Interviewer: The target is a DUF503 domain-containing protein from Dictyoglomus.

Its sequence is: MLIGVCRVIISIPDSFSLKEKRKVKRSIVDRVRAKFNVSIAEVDSQEIWNELVLGISMVSTESKHIYEVMSEIIKLIEEQKEAELIDYEIDIL

The starting minibinder is: MNDYEELEMVIAEHKRKVRASPRIPEKIKKLLIDIAEVGLANAEPEVLKDHARAHRQLIAAKEEL

Backbone model:
Amino acid sequence: MLIGVCRVIISIPDSFSLKEKRKVKRSIVDRVRAKFNVSIAEVDSQEIWNELVLGISMVSTESKHIYEVMSEIIKLIEEQKEAELIDYEIDIL
Amino acid sequence: MNDYEELEMVIAEHKRKVRASPRIPEKIKKLLIDIAEVGLANAEPEVLKDHARAHRQLIAAKEEL
């Protein structure tokens, strides 16, 4: 059994408040949780109103499956109109 | 026990096992613990069982590490 983790850095260039950021975060997080069996949360930059750092974790018997799921999540984030993907890192334990 | 209390117990066990693991890099321990703690704090009632199941799977996986 393998553990996959992903740290994603997202810019929200048109957000000028934590309230606006929270709306975008909630939209992304809710969509990810609805479609994928993963744990997801904001893990950094909580006080920055135009940057969102998400942590994602999952388990699988195969590393290929972890990369496939994380890639689908990245696509979902890239589809969010308000969000711009800056970077992501995937680690497998 | 209600669904929130179940999730709380599962997350406490998950954090304990992550912290005790000699094979997980410290940077990754922090990431896993942060995900679990924020997930618990923001858990909504309709998703509590899904959160508990996901963390139970992480506990089982970590025993192999």

All structures and binding effects here are predicted by a model, and none is an experimental measurement.

The first round changes histidine 55 to glutamine and leucine 58 to asparagine, both in the binder's third helix. What happens?

Designer: Predicted binding is weaker. His55 only grazes the target's Ser39, while Leu58 rests against its Ile3 and Val59. The variant cannot be placed reliably on the target. Polar asparagine probably suits that hydrophobic patch poorly, but the two changes cannot be separated. The starting design remains the reference.

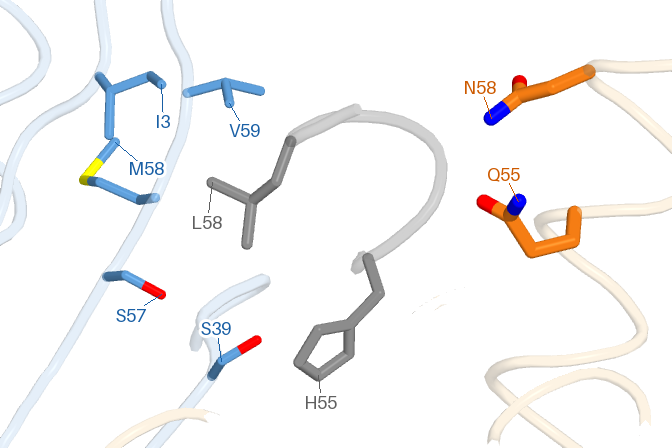
Leucine 58 to asparagine and histidine 55 to glutamine, overlaid on the earlier pose, with old side chains gray, new ones orange, and target residues including Ile3, Ser39 and Val59 blue. Dashes in these pictures mark polar contacts in a single prediction; the description keeps to bonds found in a majority of the models.

Interviewer: What about valine 38 to glutamine, in the second helix, with histidine 55 to phenylalanine?

Designer: Computed binding goes up sharply, and the new reference carries both changes. Val38 sat against the target's Ala41, whereas Gln38 lightly brushes Ala41, Glu42 and Gln46. Phe55, like the histidine, just reaches the target's Ser39. Such light contacts don't explain the gain, and neither change can take the credit alone.

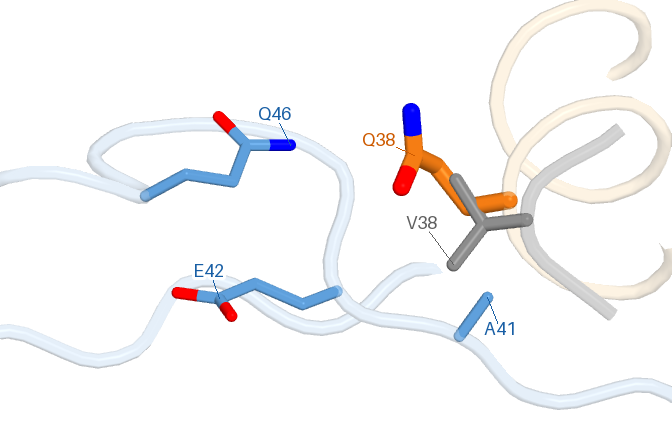
Valine 38 to glutamine, beside the target's Ala41, Glu42 and Gln46.

Interviewer: How does alanine 61 to leucine, in the third helix, compare?

Designer: It scores far below the reference. Ala61 fits its methyl group against the target's Met1 and Ile3, and with leucine there is no dependable bound arrangement. The helix may lie too close to the target here to admit a larger side chain.

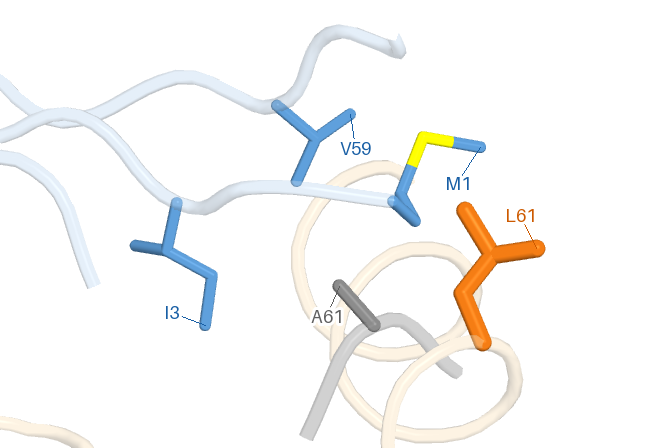
Alanine 61 to leucine, overlaid on the earlier pose, with the target's Met1, Ile3 and Val59.

Interviewer: And alanine 54 to lysine, earlier in that helix?

Designer: That is predicted to improve binding, so Lys54 joins the reference. Alanine made only glancing contact with the target's Ser39. Lysine lies along the target's Asn37 and Val38 and donates a hydrogen bond to the Val38 backbone. The binder's Arg53 also gains a hydrogen bond to Asn37. The extra length seems to bring this target loop within reach.

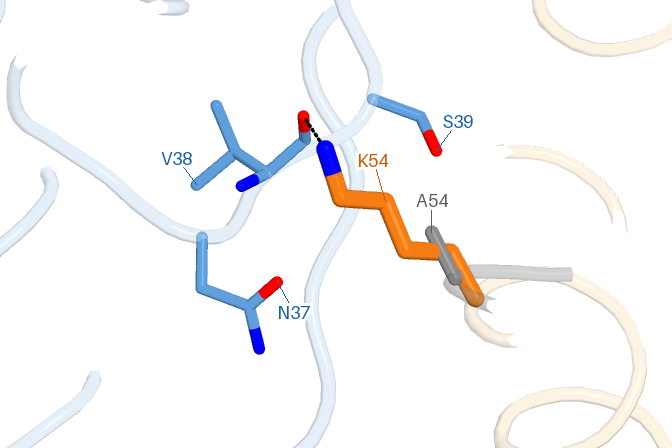
Alanine 54 to lysine, with the target's Asn37, Val38 and Ser39.

Interviewer: The next round pairs glutamine 38 to histidine with leucine 58 to lysine. How does it fare?

Designer: Predicted binding is much weaker, and neither change is kept. Gln38 had only light contacts, while Leu58 covered the target's Ile3 and Val59. Burying a charge there would be costly, but with two changes and no trustworthy model of the complex, that is only a possible cause.

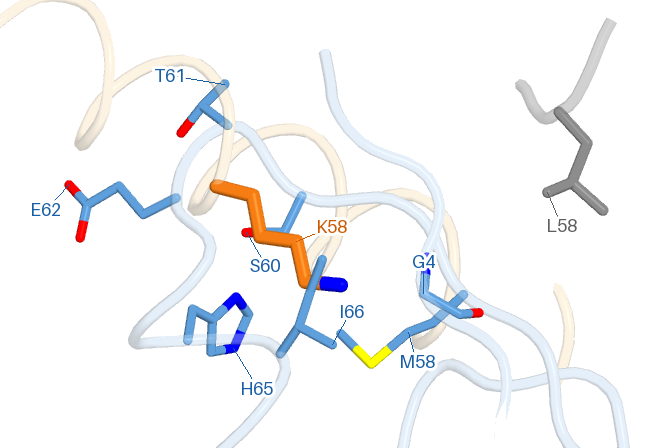
Leucine 58 to lysine, overlaid on the earlier pose, with target residues including Gly4, Met58 and Ser60.

Interviewer: What does leucine 58 to phenylalanine do by itself?

Designer: Computed binding goes down steeply. The ring keeps leucine's contacts with the target's Ile3 and Val59 and also meets its Ser57 and Met58. However, the binder's Gln57 loses its packing against Val59, and the binder's Leu65 comes off the target's Leu93. The ring may prop the helix away, so a side chain can touch more of the target while its neighbours fit less well.

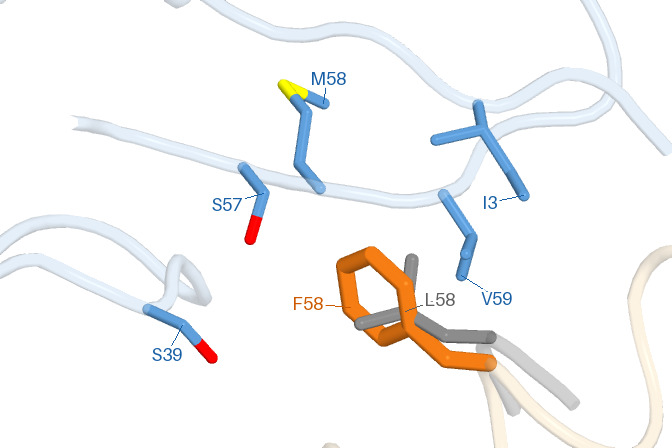
Leucine 58 to phenylalanine, among the target's Ile3, Ser39, Ser57, Met58 and Val59.

Interviewer: Back in the second helix, what about isoleucine 35 to valine?

Designer: It scores below the reference. Ile35 lies on the target's strands at Ser39, Gly55 and Ile56. Valine, one carbon smaller, keeps Ser39 and Gly55 but loses Ile56. A glycine leaves room on the face of a sheet, and isoleucine probably fills it more completely.

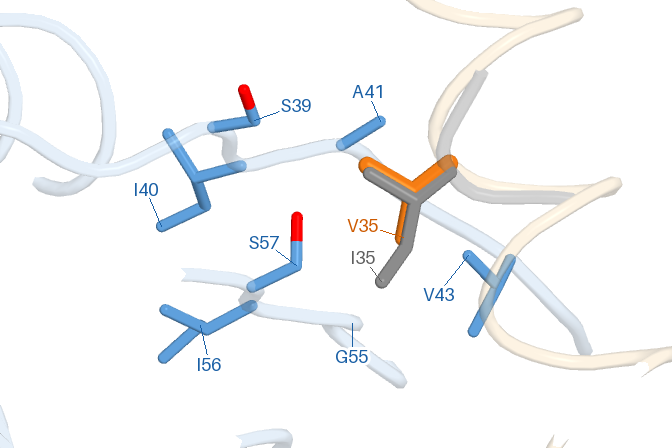
Isoleucine 35 to valine, with target residues including Ser39, Gly55 and Ile56.

Interviewer: How about leucine 58 to tyrosine together with alanine 61 to threonine?

Designer: The pair is predicted to impair binding severely. Leu58 and Ala61 share the target's Ile3, with Val59 and Met1 on either side, and the variant's placement is uncertain. Both replacements add bulk and a hydroxyl group at a hydrophobic patch, so either or both could be responsible.

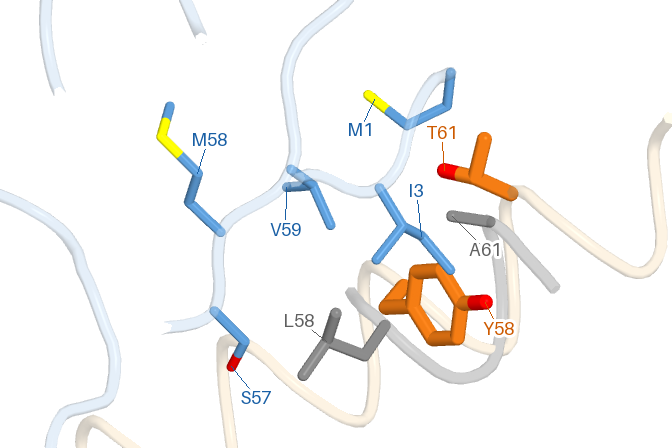
Leucine 58 to tyrosine and alanine 61 to threonine, overlaid on the earlier pose, near the target's Met1, Ile3 and Val59.

Interviewer: What comes of lysine 54 to glutamine?

Designer: Predicted binding is about the same, and the reference keeps lysine. Glutamine gives up lysine's packing but retains the hydrogen bond to the target's Val38 backbone and adds others to Asn37 and Ser39. This suggests that reach and a hydrogen bond donor matter more here than positive charge.

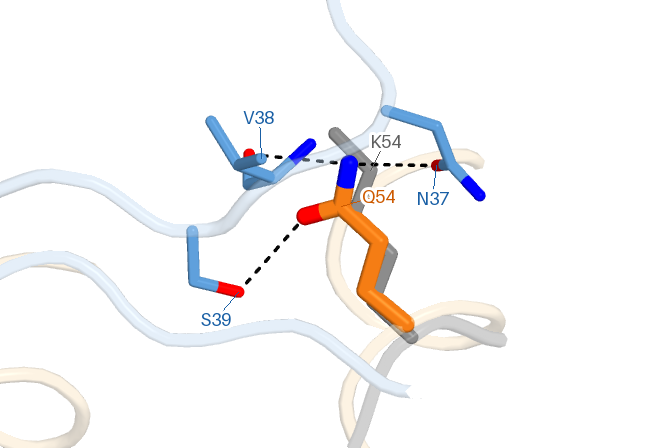
Lysine 54 to glutamine, beside the target's Asn37, Val38 and Ser39.

Interviewer: And glutamate 64 to tyrosine, at the end of the third helix?

Designer: It scores about level with the reference, so glutamate stays. Glu64 forms a hydrogen bond with the backbone of the target's Met1, while tyrosine makes no lasting contact. That bond appears to contribute little, perhaps because water competes for it.

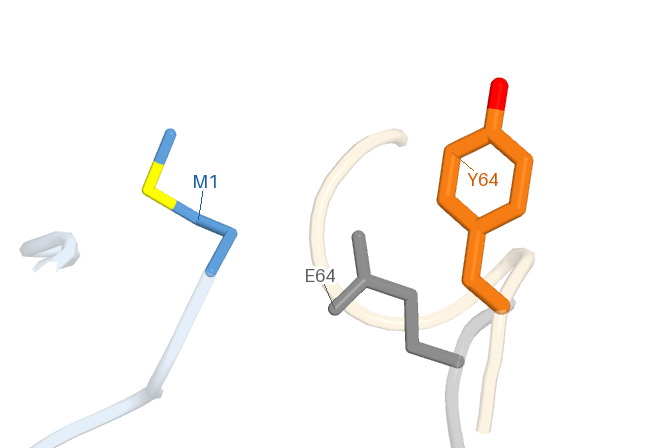
Glutamate 64 to tyrosine, with the target's Met1.

Interviewer: What is the prediction for isoleucine 35 to asparagine?

Designer: Computed binding goes down a long way. Isoleucine covered the target's Ser39, Gly55 and Ile56, and the asparagine variant has no well-defined position on the target. The two side chains are broadly similar in size, so the likely trouble is burying a polar amide where a hydrocarbon fits.

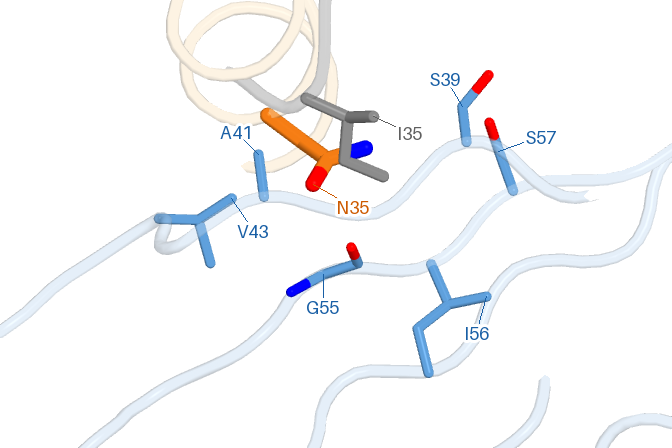
Isoleucine 35 to asparagine, overlaid on the earlier pose, near the target's Ser39, Gly55 and Ile56.

Interviewer: One helical turn along, the next round changes the binder's glycine 39 to threonine. What follows?

Designer: Predicted binding is much stronger, and Thr39 is carried into the reference. Glycine skimmed the target's Ala41, and threonine skims both Ile40 and Ala41. That is too little to account for the gain. Threonine might fill a small gap, or replacing flexible glycine might steady the helix.

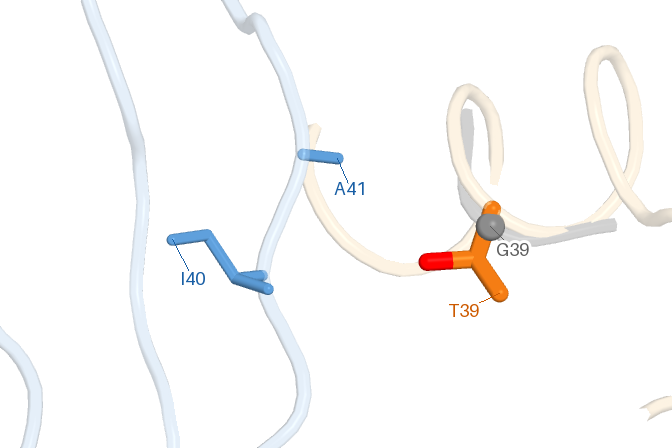
Glycine 39 to threonine, beside the target's Ile40 and Ala41.

Interviewer: What about isoleucine 35 to tyrosine with glutamine 57 to tyrosine?

Designer: That variant scores far below the reference. Ile35 fitted over the target's Gly55, while Gln57, in the third helix, hydrogen bonded to the target's Asn37 and leaned on its Val59. The new contacts can't be assigned with confidence. Tyrosine may be too large for position 35, though this round doesn't isolate it.

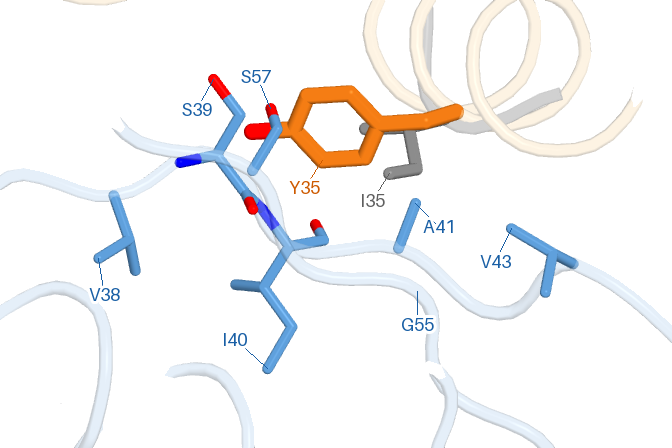
Isoleucine 35 to tyrosine, overlaid on the earlier pose, near the target's Ser39, Ala41 and Gly55.

Interviewer: How does leucine 31 to phenylalanine, in the second helix, do?

Designer: It is predicted to impair binding greatly. Leu31 nestles among the target's Val5, Arg7 and Val43, and no convincing complex emerges with phenylalanine. Both are hydrophobic, so I infer that the broad, rigid ring doesn't fit the space.

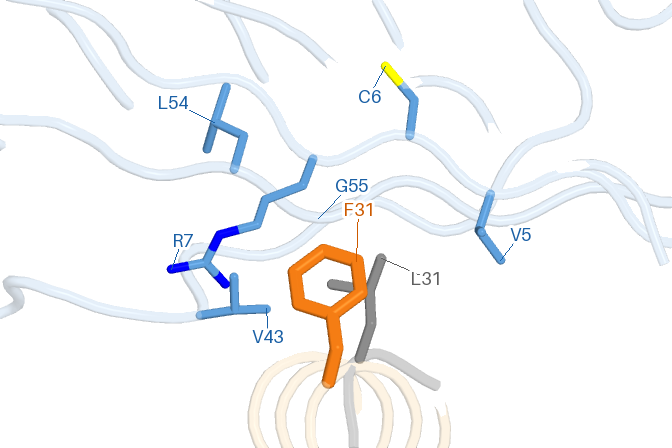
Leucine 31 to phenylalanine, overlaid on the earlier pose, near the target's Val5, Arg7 and Val43.

Interviewer: And glutamate 26 to proline, early in the second helix, with glutamine 57 to alanine?

Designer: Computed binding is essentially unchanged, and the reference stands. Neither residue at binder position 26 holds a contact with the target. Ala57 loses glutamine's hydrogen bond to the target's Asn37 but still meets Val59, which suggests the bond is dispensable.

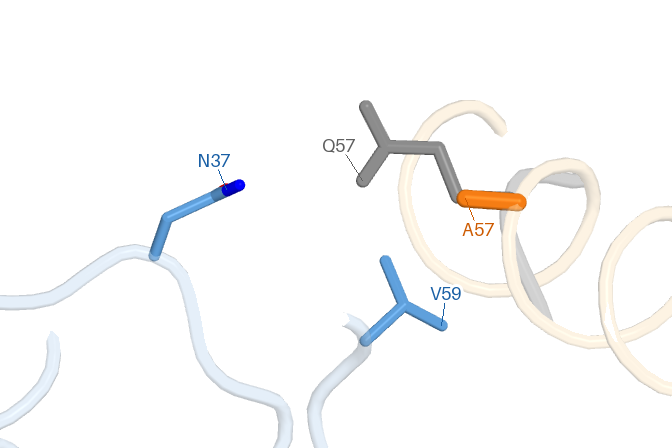
Glutamine 57 to alanine, with the target's Asn37 and Val59.

Interviewer: What if glutamine 57 to alanine comes instead with serine 21 to asparagine, in a binder loop?

Designer: Again it scores about even, and neither change is adopted. Position 21 has no steady contact before or after. Ala57 keeps the target's Val59 and gives up Asn37, and the binder's Leu58 loses its contact with the target's Ser57. Both pairings point to position 57 tolerating a small side chain.

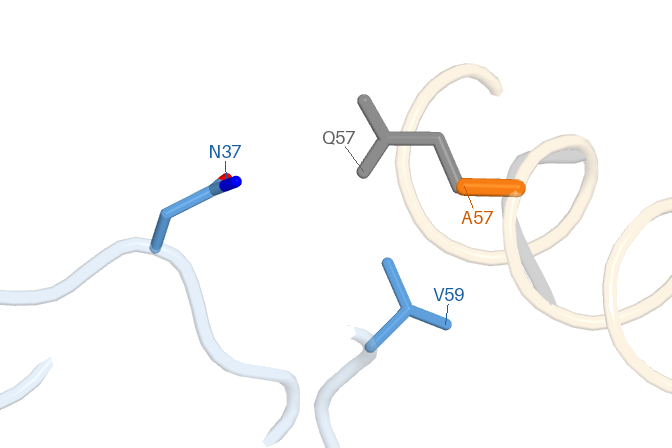
Glutamine 57 to alanine, beside the target's Asn37 and Val59.

Interviewer: What does leucine 31 to glutamine give?

Designer: Predicted binding is far weaker. Leucine's fit against the target's Val5, Arg7 and Val43 gives way to a complex too uncertain to interpret. Valine side chains offer an amide no hydrogen bonds. Taken with phenylalanine, this suggests the site needs both leucine's shape and its nonpolar character.

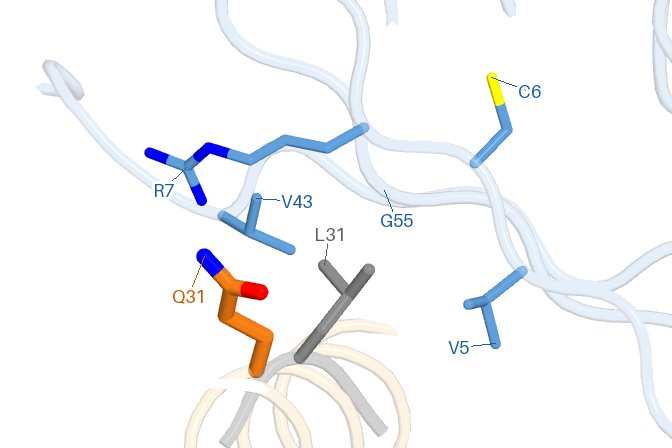
Leucine 31 to glutamine, overlaid on the earlier pose, near the target's Val5, Arg7 and Val43.

Interviewer: Which design ranks highest overall?

Designer: The one combining valine 38 to glutamine, glycine 39 to threonine, alanine 54 to lysine and histidine 55 to phenylalanine. It scores far above the start, and its interface is predicted with confidence.

Its sequence is: MNDYEELEMVIAEHKRKVRASPRIPEKIKKLLIDIAEQTLANAEPEVLKDHARKFRQLIAAKEEL

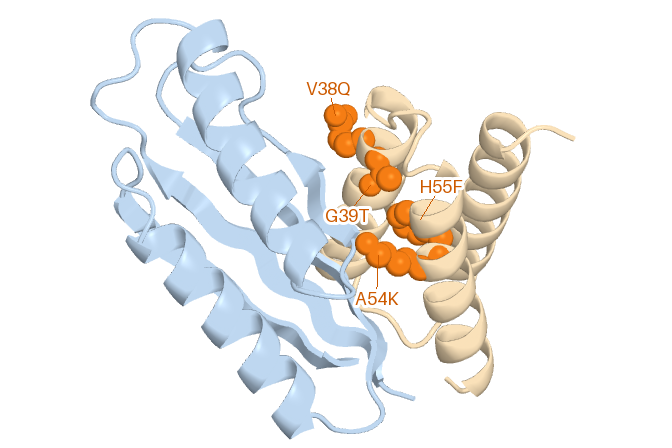
The whole final complex, with the target pale blue, the binder pale orange, and side chains that differ from the start as orange spheres.

Interviewer: So what does this target want from a binder?

Designer: The predictions favor two helices laying closely fitted aliphatic side chains across the target's strands. That means Leu31 against the target's Val5, Arg7 and Val43, Ile35 over its Ser39, Gly55 and Ile56, Leu58 on its Ile3 and Val59, and a small Ala61 beside its Met1 and Ile3. The binder's Ile24, Ile28, Leu32 and Leu65 extend that surface, and its Lys27 and Glu44 form salt bridges with the target's Glu89 and Arg26 respectively, though none of these is varied here.

Around that core, the predictions favor threonine over glycine at binder position 39, Gln38 and Phe55 as a pair, and a long hydrogen bond donor at 54, either lysine or glutamine, that reaches the target's Val38 backbone. The hydrogen bonds from binder positions 57 and 64 look optional. The predictions argue against aromatic rings at 31 or 58, polar side chains at 31 or 35 and probably 58, a shorter side chain at 35, and added bulk at 61.